The target is the 4-fold beta flower domain-containing protein from Anaerovorax sp. IOR16.

Target sequence: MTKLWTWSGKFFGYRDGDNLWTYTGNHIGKLKGDIVFDKTGMYIGEIKSEKRLIFHMSHINRTLSPFSPHPRRATISRYSDYPGYAMYAGYKDFDYKKYLE

Starting minibinder sequence: GYTRKDLRELKRLYAAAVAAGESDFADTLHDLQFAISFFMSDPSDPERRRALRDALRAAKKKYGDKFDKVMRRVERRRRQ

Predicted structure:
């Protein structure tokens, strides 16, 4: 298990093998390497700097086979936020809010 | 086995540790929450059972009686 924050420093959840989970227990993504895809197989972001989720605007056309999410897991505590990193050209922060509902 | 009631109490104790500035202990309680959530998703998996046992042993080794107090409190709340 690896804890994950957004580029702006918001605690999001964790990586468990090739699966991305929110701390609220939702299986929202699969990983191929550090590239994150949603259940429809659409690129939604990537891991950069070991533990940070970010969105690379030129990678939006990457795809994976669709998948059925695993059942919801029990919610754990929201871990402390980290300081945000300066944004790179061609990137934007991971769009995390819709996954934490 | 462990239940959502146990996790709820551990979340309360985590918040208290954070508020008290006990960041290392809070981290240990957070790691325990993860191990319990992972175990609850498939209690029959020997690997998940072992991971939970190892997390409990590590917390006991590091915090001793302080950790025992936490677990007695979790057990007490479970019975209510």
């Amino acid at each position: 298990m690896t804890k994950l924050w957004t580029w702006s420093g918001k605690f999001f959840g964790y990586r468990d093998g090739d699966n991305l989970w929110t701390y609220t227990g939702n299986h929202i993504g699969k990983l191929k390497g550090d590239i994150v895809f949603d259940k429809t197989g659409m690129y939604i972001g990537e891991i950069k700097s070991e533990k940070r989720l970010i969105f690379h605007m030129s990678h939006i056309n990457r795809t994976l086979s669709p998948f059925s999410p695993h059942p919801r897991r029990a919610t754990i505590s929201r871990y402390s936020d980290y300081p945000g990193y300066a944004m790179y050209a061609g990137y934007k922060d991971f769009d995390y809010k819709k996954y934490l509902e | 086995g462990y239940t959502r009631k146990d996790l709820r109490e551990l979340k309360r104790l985590y918040a208290a540790a954070v508020a008290a500035g006990e960041s290392d202990f809070a981290d240990t309680l957070h790691d325990l929450q993860f191990a319990i959530s992972f175990f609850m998703s498939d209690p029959s998996d020997p690997e998940r059972r072992r991971a939970l046992r190892d997390a409990l042993r590590a917390a006991k080794k590091k915090y001793g009686d302080k950790f025992d107090k936490v677990m007695r409190r979790v057990e007490r709340r479970r019975r209510q």

All structures and binding outcomes described here come from computation, and none has been measured.

The Phe34Tyr variant shows much poorer predicted binding than the starting design. Phe34, on the binder's second helix, lies against target Met1 and target Tyr14, whereas the variant cannot be placed on the target with confidence. Tyrosine adds only a hydroxyl to the ring, so one possible cost is burying that polar group without a hydrogen-bonding partner. The starting design remains the parent sequence.

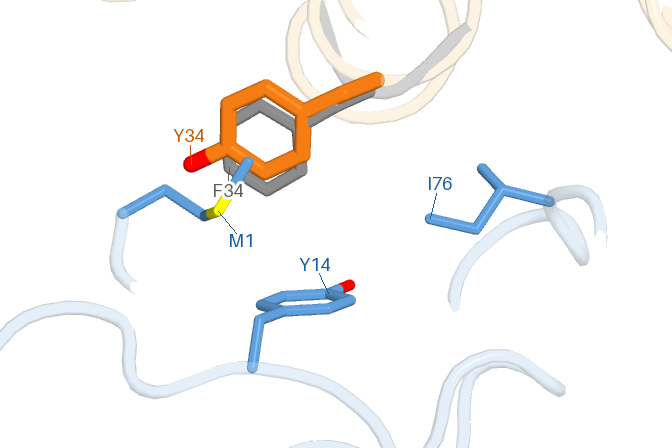
Phe34Tyr overlaid on the parent's pose near target Met1, Tyr14 and Ile76, with the old side chain in gray, the new one in orange and target residues in blue. Only one of the repeated predictions is pictured each time, with dashes for its possible hydrogen bonds; the discussion ignores those that don't recur across predictions.

Introducing Phe34Trp is predicted to lower binding to the target sharply. Tryptophan keeps the aromatic character with which phenylalanine meets target Met1 and Tyr14, but it is larger and differently shaped. No reliable complex emerges, so the contacts cannot say why it fails in this sequence. Phe34 stays.

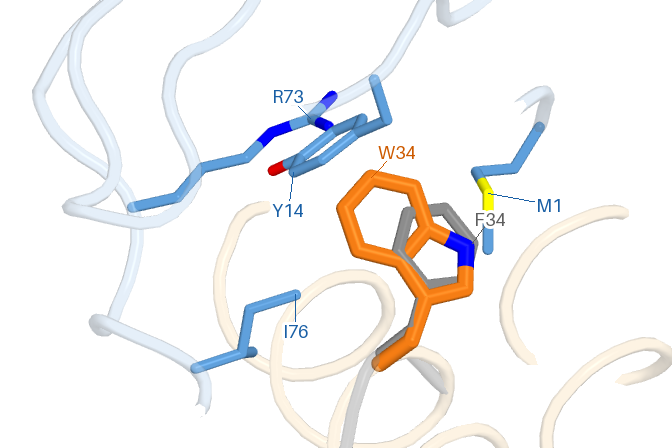
Phe34Trp overlaid on the parent's pose, with target Met1, Tyr14, Arg73 and Ile76.

The Tyr14His form of the binder is expected to grip the target far less tightly. The binder's Tyr14 sits on the first helix and rests against Ser77 in a target loop. With histidine there, the binding mode becomes uncertain. A smaller, more polar ring may cover this part of the loop less well, and the mutation is dropped.

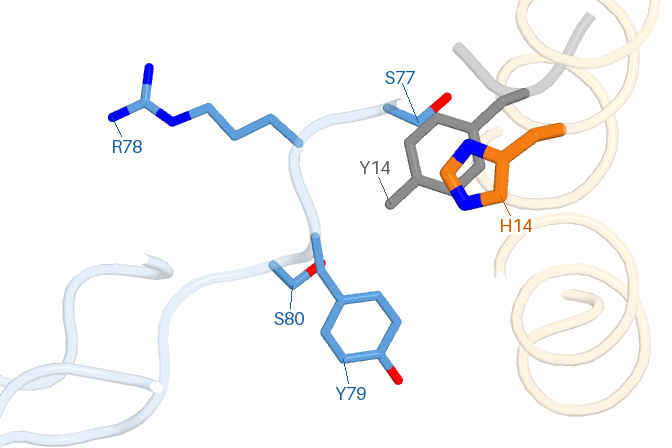
Tyr14His beside target Ser77, Arg78, Tyr79 and Ser80.

The Gln33Phe variant shows much poorer binding in the model. Gln33, on the binder's second helix, packs against target Ile76 and hydrogen bonds to both the backbone and the side chain of target Ser77. Phenylalanine could offer a nonpolar surface to the isoleucine, but it cannot replace the amide's hydrogen bonds. That loss probably explains why the variant finds no dependable pose, and the parent keeps Gln33.

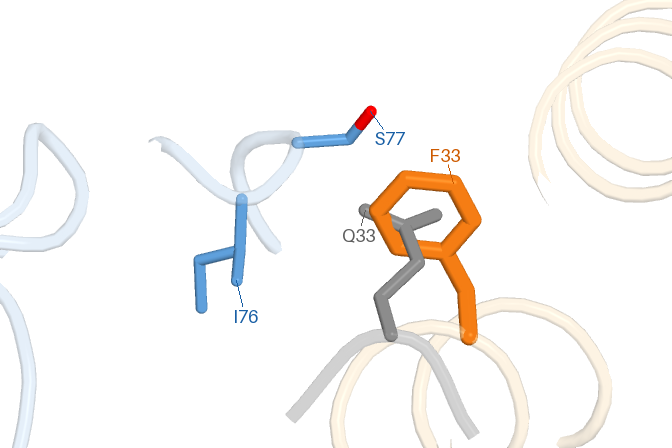
Gln33Phe with target Ile76 and Ser77.

Introducing Ser37Trp is expected to lower binding greatly. Ser37, a turn further along the same helix, hydrogen bonds to the backbone of target Ala74, and the variant has no well-defined position on the target. A serine that reaches the target's main chain implies a close approach, which probably leaves little room for an indole ring. The serine is retained.

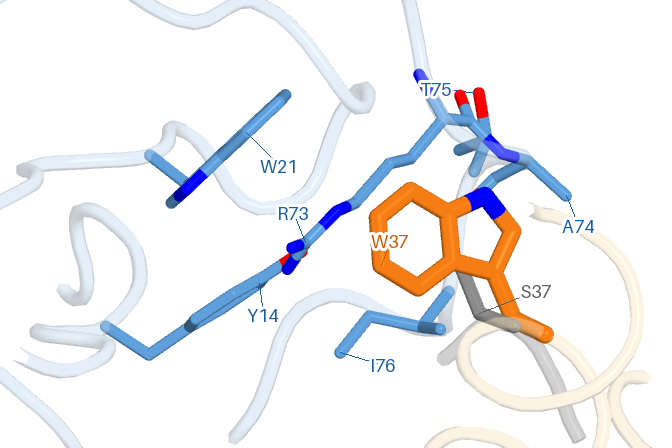
Ser37Trp overlaid on the parent's pose, among target Tyr14, Trp21 and residues Arg73 to Ile76.

The His30Tyr form of the binder is predicted to grip the target more tightly. His30, on the second helix, packs against target Lys3, Ser77 and Tyr79 and hydrogen bonds to the Ser77 backbone. Tyrosine preserves all of this and also reaches target Ile76, so the gain plausibly comes from a longer aromatic side chain filling the site more fully.

Elsewhere, binder Lys11 loses its contact with target Ile76, and binder Asp31 loses its salt bridge to target Lys3. The design improves regardless, which suggests that this salt bridge is dispensable. The His30Tyr variant becomes the parent sequence.

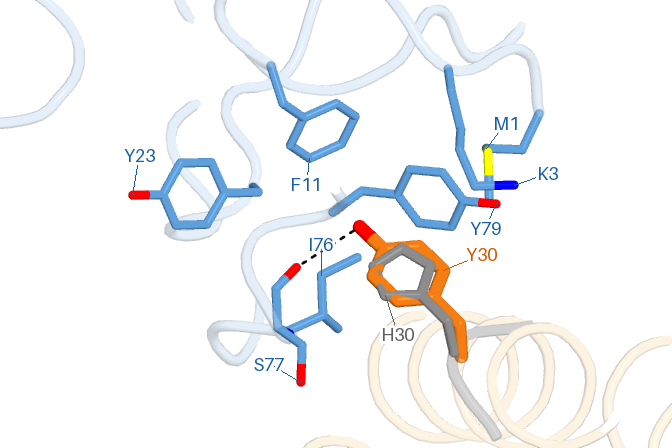
His30Tyr surrounded by target Met1, Lys3, Phe11, Tyr23, Ile76, Ser77 and Tyr79.

The Tyr30Met variant shows much poorer computed binding than this new parent. Methionine is hydrophobic and flexible, but it lacks both a flat ring to lay against target Lys3, Ile76 and Tyr79 and a polar group to donate a hydrogen bond to the Ser77 backbone. The model gives no trustworthy arrangement for the pair. Histidine and tyrosine each combine a ring with a donor, and that combination appears to be what the site needs. Tyr30 stays.

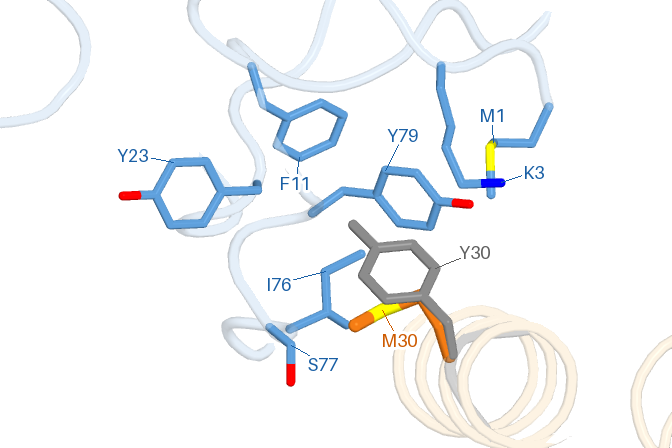
Tyr30Met overlaid on the parent's pose, with target Met1, Lys3, Phe11, Tyr23, Ile76, Ser77 and Tyr79.

Introducing Tyr14Thr into the binder is predicted to lower binding steeply. Threonine keeps a hydroxyl, but on a short, branched side chain that is unlikely to span the distance tyrosine covers to target Ser77. The variant does not settle into a credible complex and is discarded. A hydroxyl alone seems to be no substitute for the full side chain.

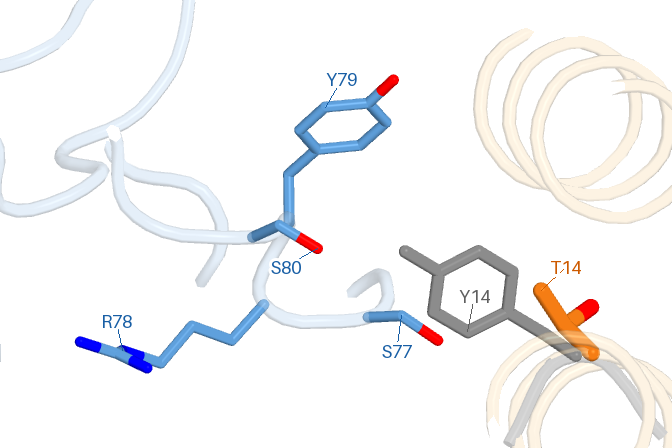
Tyr14Thr overlaid on the parent's pose, near target Ser77, Arg78, Tyr79 and Ser80.

The Tyr14Leu form of the binder is modelled as gripping the target far less tightly. Leucine suits a helix and supplies nonpolar bulk, yet the tyrosine's contact with target Ser77 gives way to an unresolved binding mode. Taken with histidine and threonine, this suggests that the position depends on tyrosine's length and broad ring, whether for touching the target or for bracing the binder's own helices. The parent is unchanged.

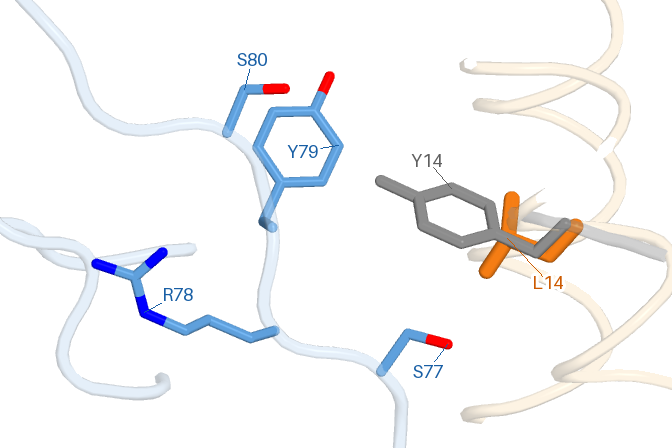
Tyr14Leu overlaid on the parent's pose, alongside the target stretch from Ser77 to Ser80.

The Arg4Leu variant shows better predicted binding. Arg4, near the beginning of the binder's first helix, touches target Ala74 in the starting design but makes no consistent contact in the current parent. Leucine only grazes Ala74, while further along the helix binder Lys11 regains its packing against target Ile76.

So light a contact hardly explains the gain by itself. Leucine may help the helix sit better against the loop, or it may help to remove a positive charge from a binder that faces target Arg73. Arg4Leu is carried forward with His30Tyr.

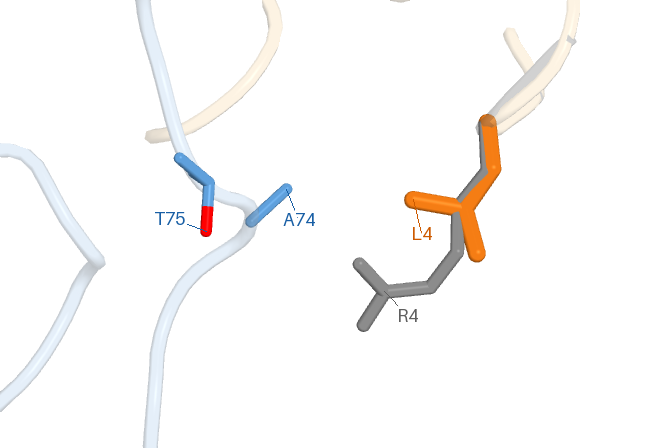
Arg4Leu next to target Ala74 and Thr75.

Introducing Phe38Val is predicted to raise binding to the target substantially. In the parent, Phe38 on the second helix packs against target Arg73, and valine packs against the same residue, so the contacts do not account for the size of the gain. One possibility is that the ring crowds the arginine, while a compact nonpolar side chain touches it and still lets the helix seat comfortably. The parent sequence now carries Arg4Leu/His30Tyr/Phe38Val.

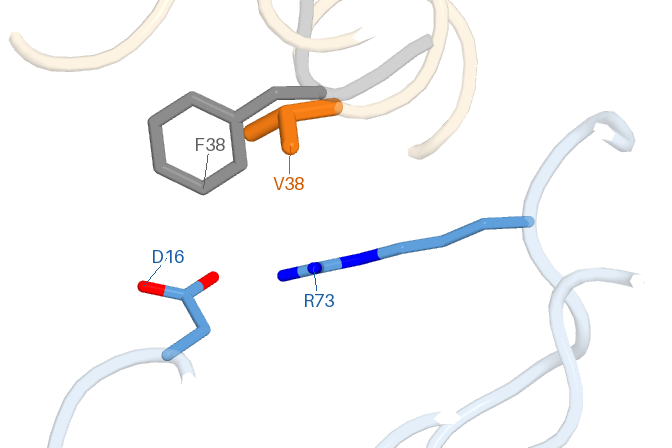
Phe38Val with target Asp16 and Arg73.

The Leu7Tyr form of the binder is expected to grip the target less tightly. Leu7, on the first helix, just brushes target Ala74 and Thr75. Tyrosine packs against both and adds a hydrogen bond to the Thr75 backbone, but binder Gln33 loses its packing against target Ile76. The larger side chain may nudge the loop away from the second helix, buying contacts at the edge at the expense of a more valuable one in the center. Leu7 is kept.

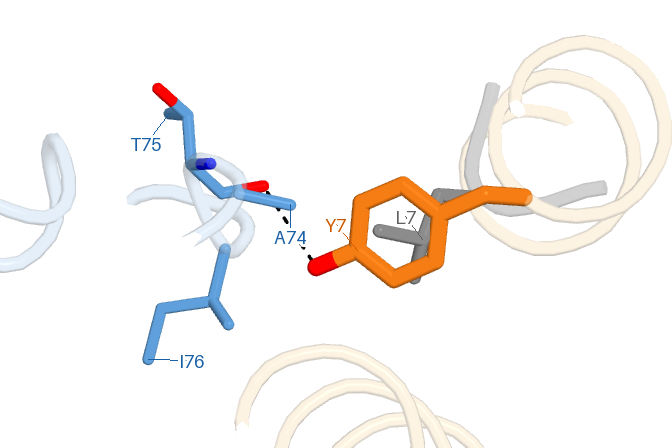
Leu7Tyr against target Ala74, Thr75 and Ile76.

The Asp27Ile variant shows much poorer modelled binding. Asp27, early in the binder's second helix, both packs against target Tyr79 and hydrogen bonds to it. Isoleucine could in principle lie against the aromatic ring, but its side chain cannot accept a hydrogen bond, and the variant's placement on the target is unreliable. The polar interaction probably helps fix this end of the helix, so the parent retains aspartate.

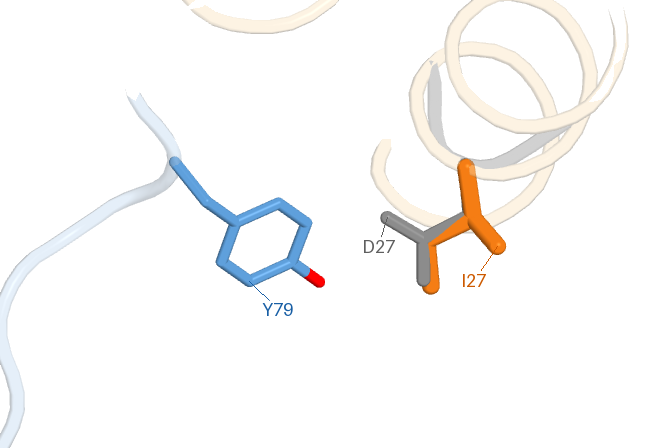
Asp27Ile overlaid on the parent's pose, facing target Tyr79.

Introducing Gln33Ile is expected to lower binding severely. Isoleucine is much smaller than the phenylalanine tried here earlier and is a natural packing partner for target Ile76, yet it too yields no convincing complex. What the two share is an inability to make glutamine's hydrogen bonds to target Ser77, which points to lost polar contacts more than to excess bulk. The mutation is rejected.

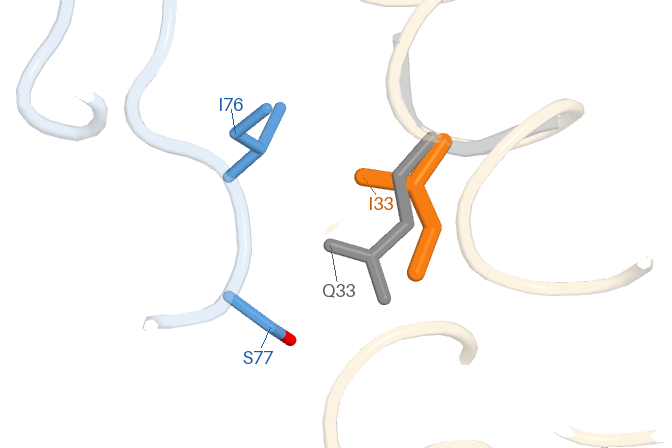
Gln33Ile overlaid on the parent's pose, with target Ile76 and Ser77.

The Phe34Trp form of the current parent is predicted to grip the target about as tightly as the parent does. Tryptophan keeps phenylalanine's contacts with target Met1 and Tyr14 and extends to target Asp16 and Ile76, but the wider coverage brings no clear benefit, and Phe34 stays.

The same mutation was strongly unfavorable in the starting design, so its effect depends on the surrounding sequence. Phe38Val, one helical turn away, may have made room for it, although Arg4Leu and His30Tyr are also present and no variant separates their contributions.

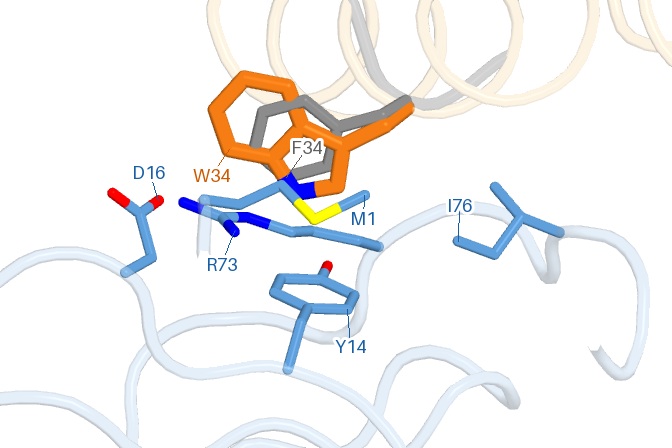
Phe34Trp among target Met1, Tyr14, Asp16, Arg73 and Ile76.

The Ser37Asp variant shows much poorer predicted binding. In the parent, Ser37 packs against target Ala74 as well as hydrogen bonding to its backbone, while the aspartate variant has no clear docking position. Target Arg73 is nearby, but a carboxylate cannot donate a hydrogen bond as a hydroxyl can, and it is costly to bury. As with tryptophan, the likely problem is replacing a small, neutral group where the chains come close. Ser37 remains.

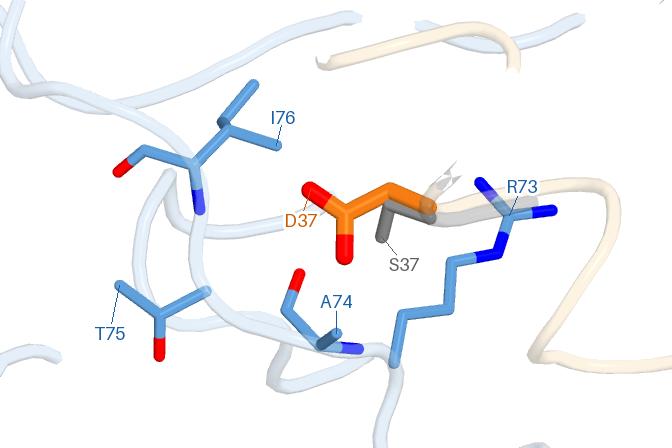
Ser37Asp overlaid on the parent's pose, beside target Arg73, Ala74, Thr75 and Ile76.

Introducing Gln33Leu is computed to lower binding by a wide margin. Leucine is close to glutamine in size and fits a helix better than isoleucine does, but the model again cannot locate the binder with any certainty. This strengthens the inference that packing against target Ile76 is not enough without the amide's hydrogen bonds to target Ser77. The parent keeps glutamine.

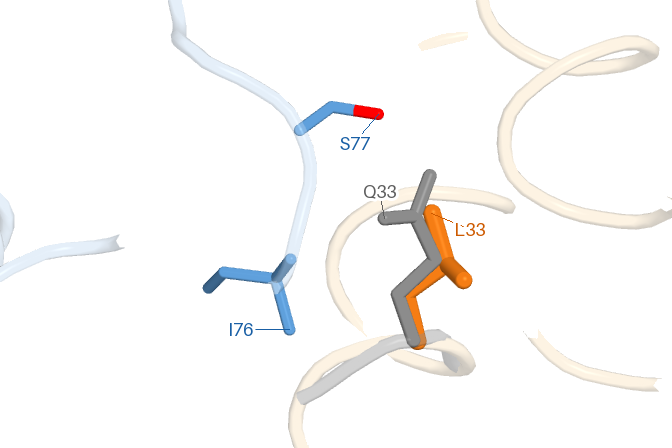
Gln33Leu overlaid on the parent's pose, near target Ile76 and Ser77.

The Tyr14Glu form of the binder is predicted to grip the target far less tightly. Glutamate could in principle hydrogen bond to target Ser77, but it exchanges the ring that rests there for a flexible, charged side chain, and no secure pose results. Like the other replacements at this position, it lacks tyrosine's large aromatic surface, and it is not adopted.

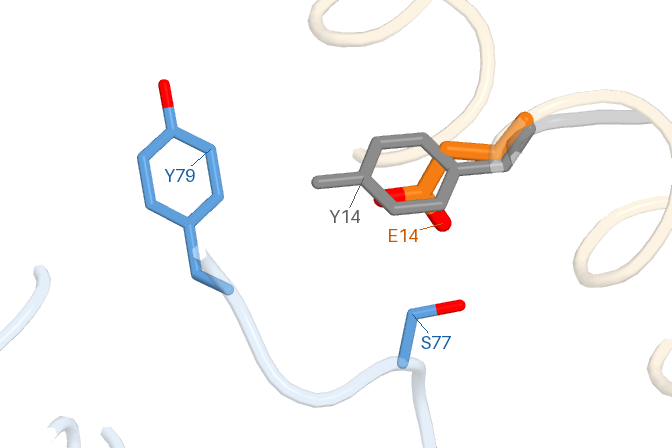
Tyr14Glu overlaid on the parent's pose, with target Ser77 and Tyr79.

The best design overall is Arg4Leu/His30Tyr/Phe38Val, which has a confidently modelled interface and far better predicted binding than the starting design.

Final sequence: GYTLKDLRELKRLYAAAVAAGESDFADTLYDLQFAISVFMSDPSDPERRRALRDALRAAKKKYGDKFDKVMRRVERRRRQ

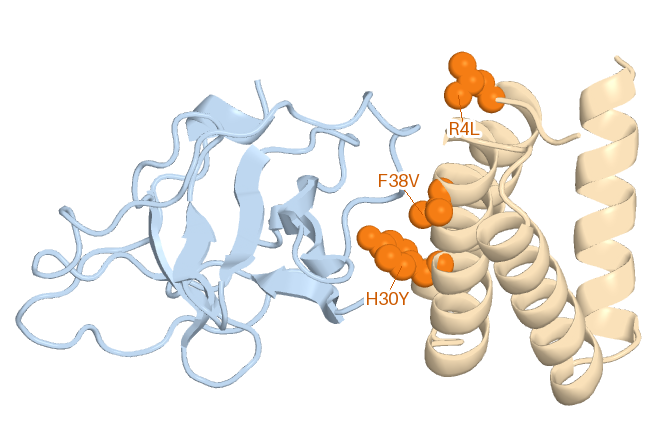
The whole final complex, with the target in pale blue, the binder in pale orange and the side chains that differ from the starting design as orange spheres.

The predictions favor a binder that follows the target loop from Arg73 to Tyr79 and satisfies its polar groups, especially along the backbone. The second helix carries most of this interface. It needs a hydrogen bond acceptor such as Asp27 for target Tyr79, the amide of Gln33 for target Ser77, and a small, neutral donor such as Ser37 for the backbone of target Ala74. Binder position 30 favors an aromatic ring with a donor, with tyrosine the best tested. In the final complex it bonds to the Ser77 backbone and packs against target Met1, Lys3, Ile76, Ser77 and Tyr79.

Binder position 34 suits phenylalanine against target Met1 and Tyr14, with tryptophan tolerated only in the improved sequence, and position 38 favors compact valine over phenylalanine beside target Arg73. On the first helix, the predictions favor tyrosine at position 14 and leucine at positions 4 and 7, while Lys11 packs against target Ile76 and bonds to the backbone of target Thr75. Binder Arg48 still lies close to the like-charged target Arg73, a possible repulsion that no variant tests.

The changes to avoid, on these predictions, are nonpolar replacements at binder positions 27, 30 and 33, bulk or negative charge at 37, smaller side chains at 14, and a large ring at 7 that adds peripheral contacts while disturbing the central ones.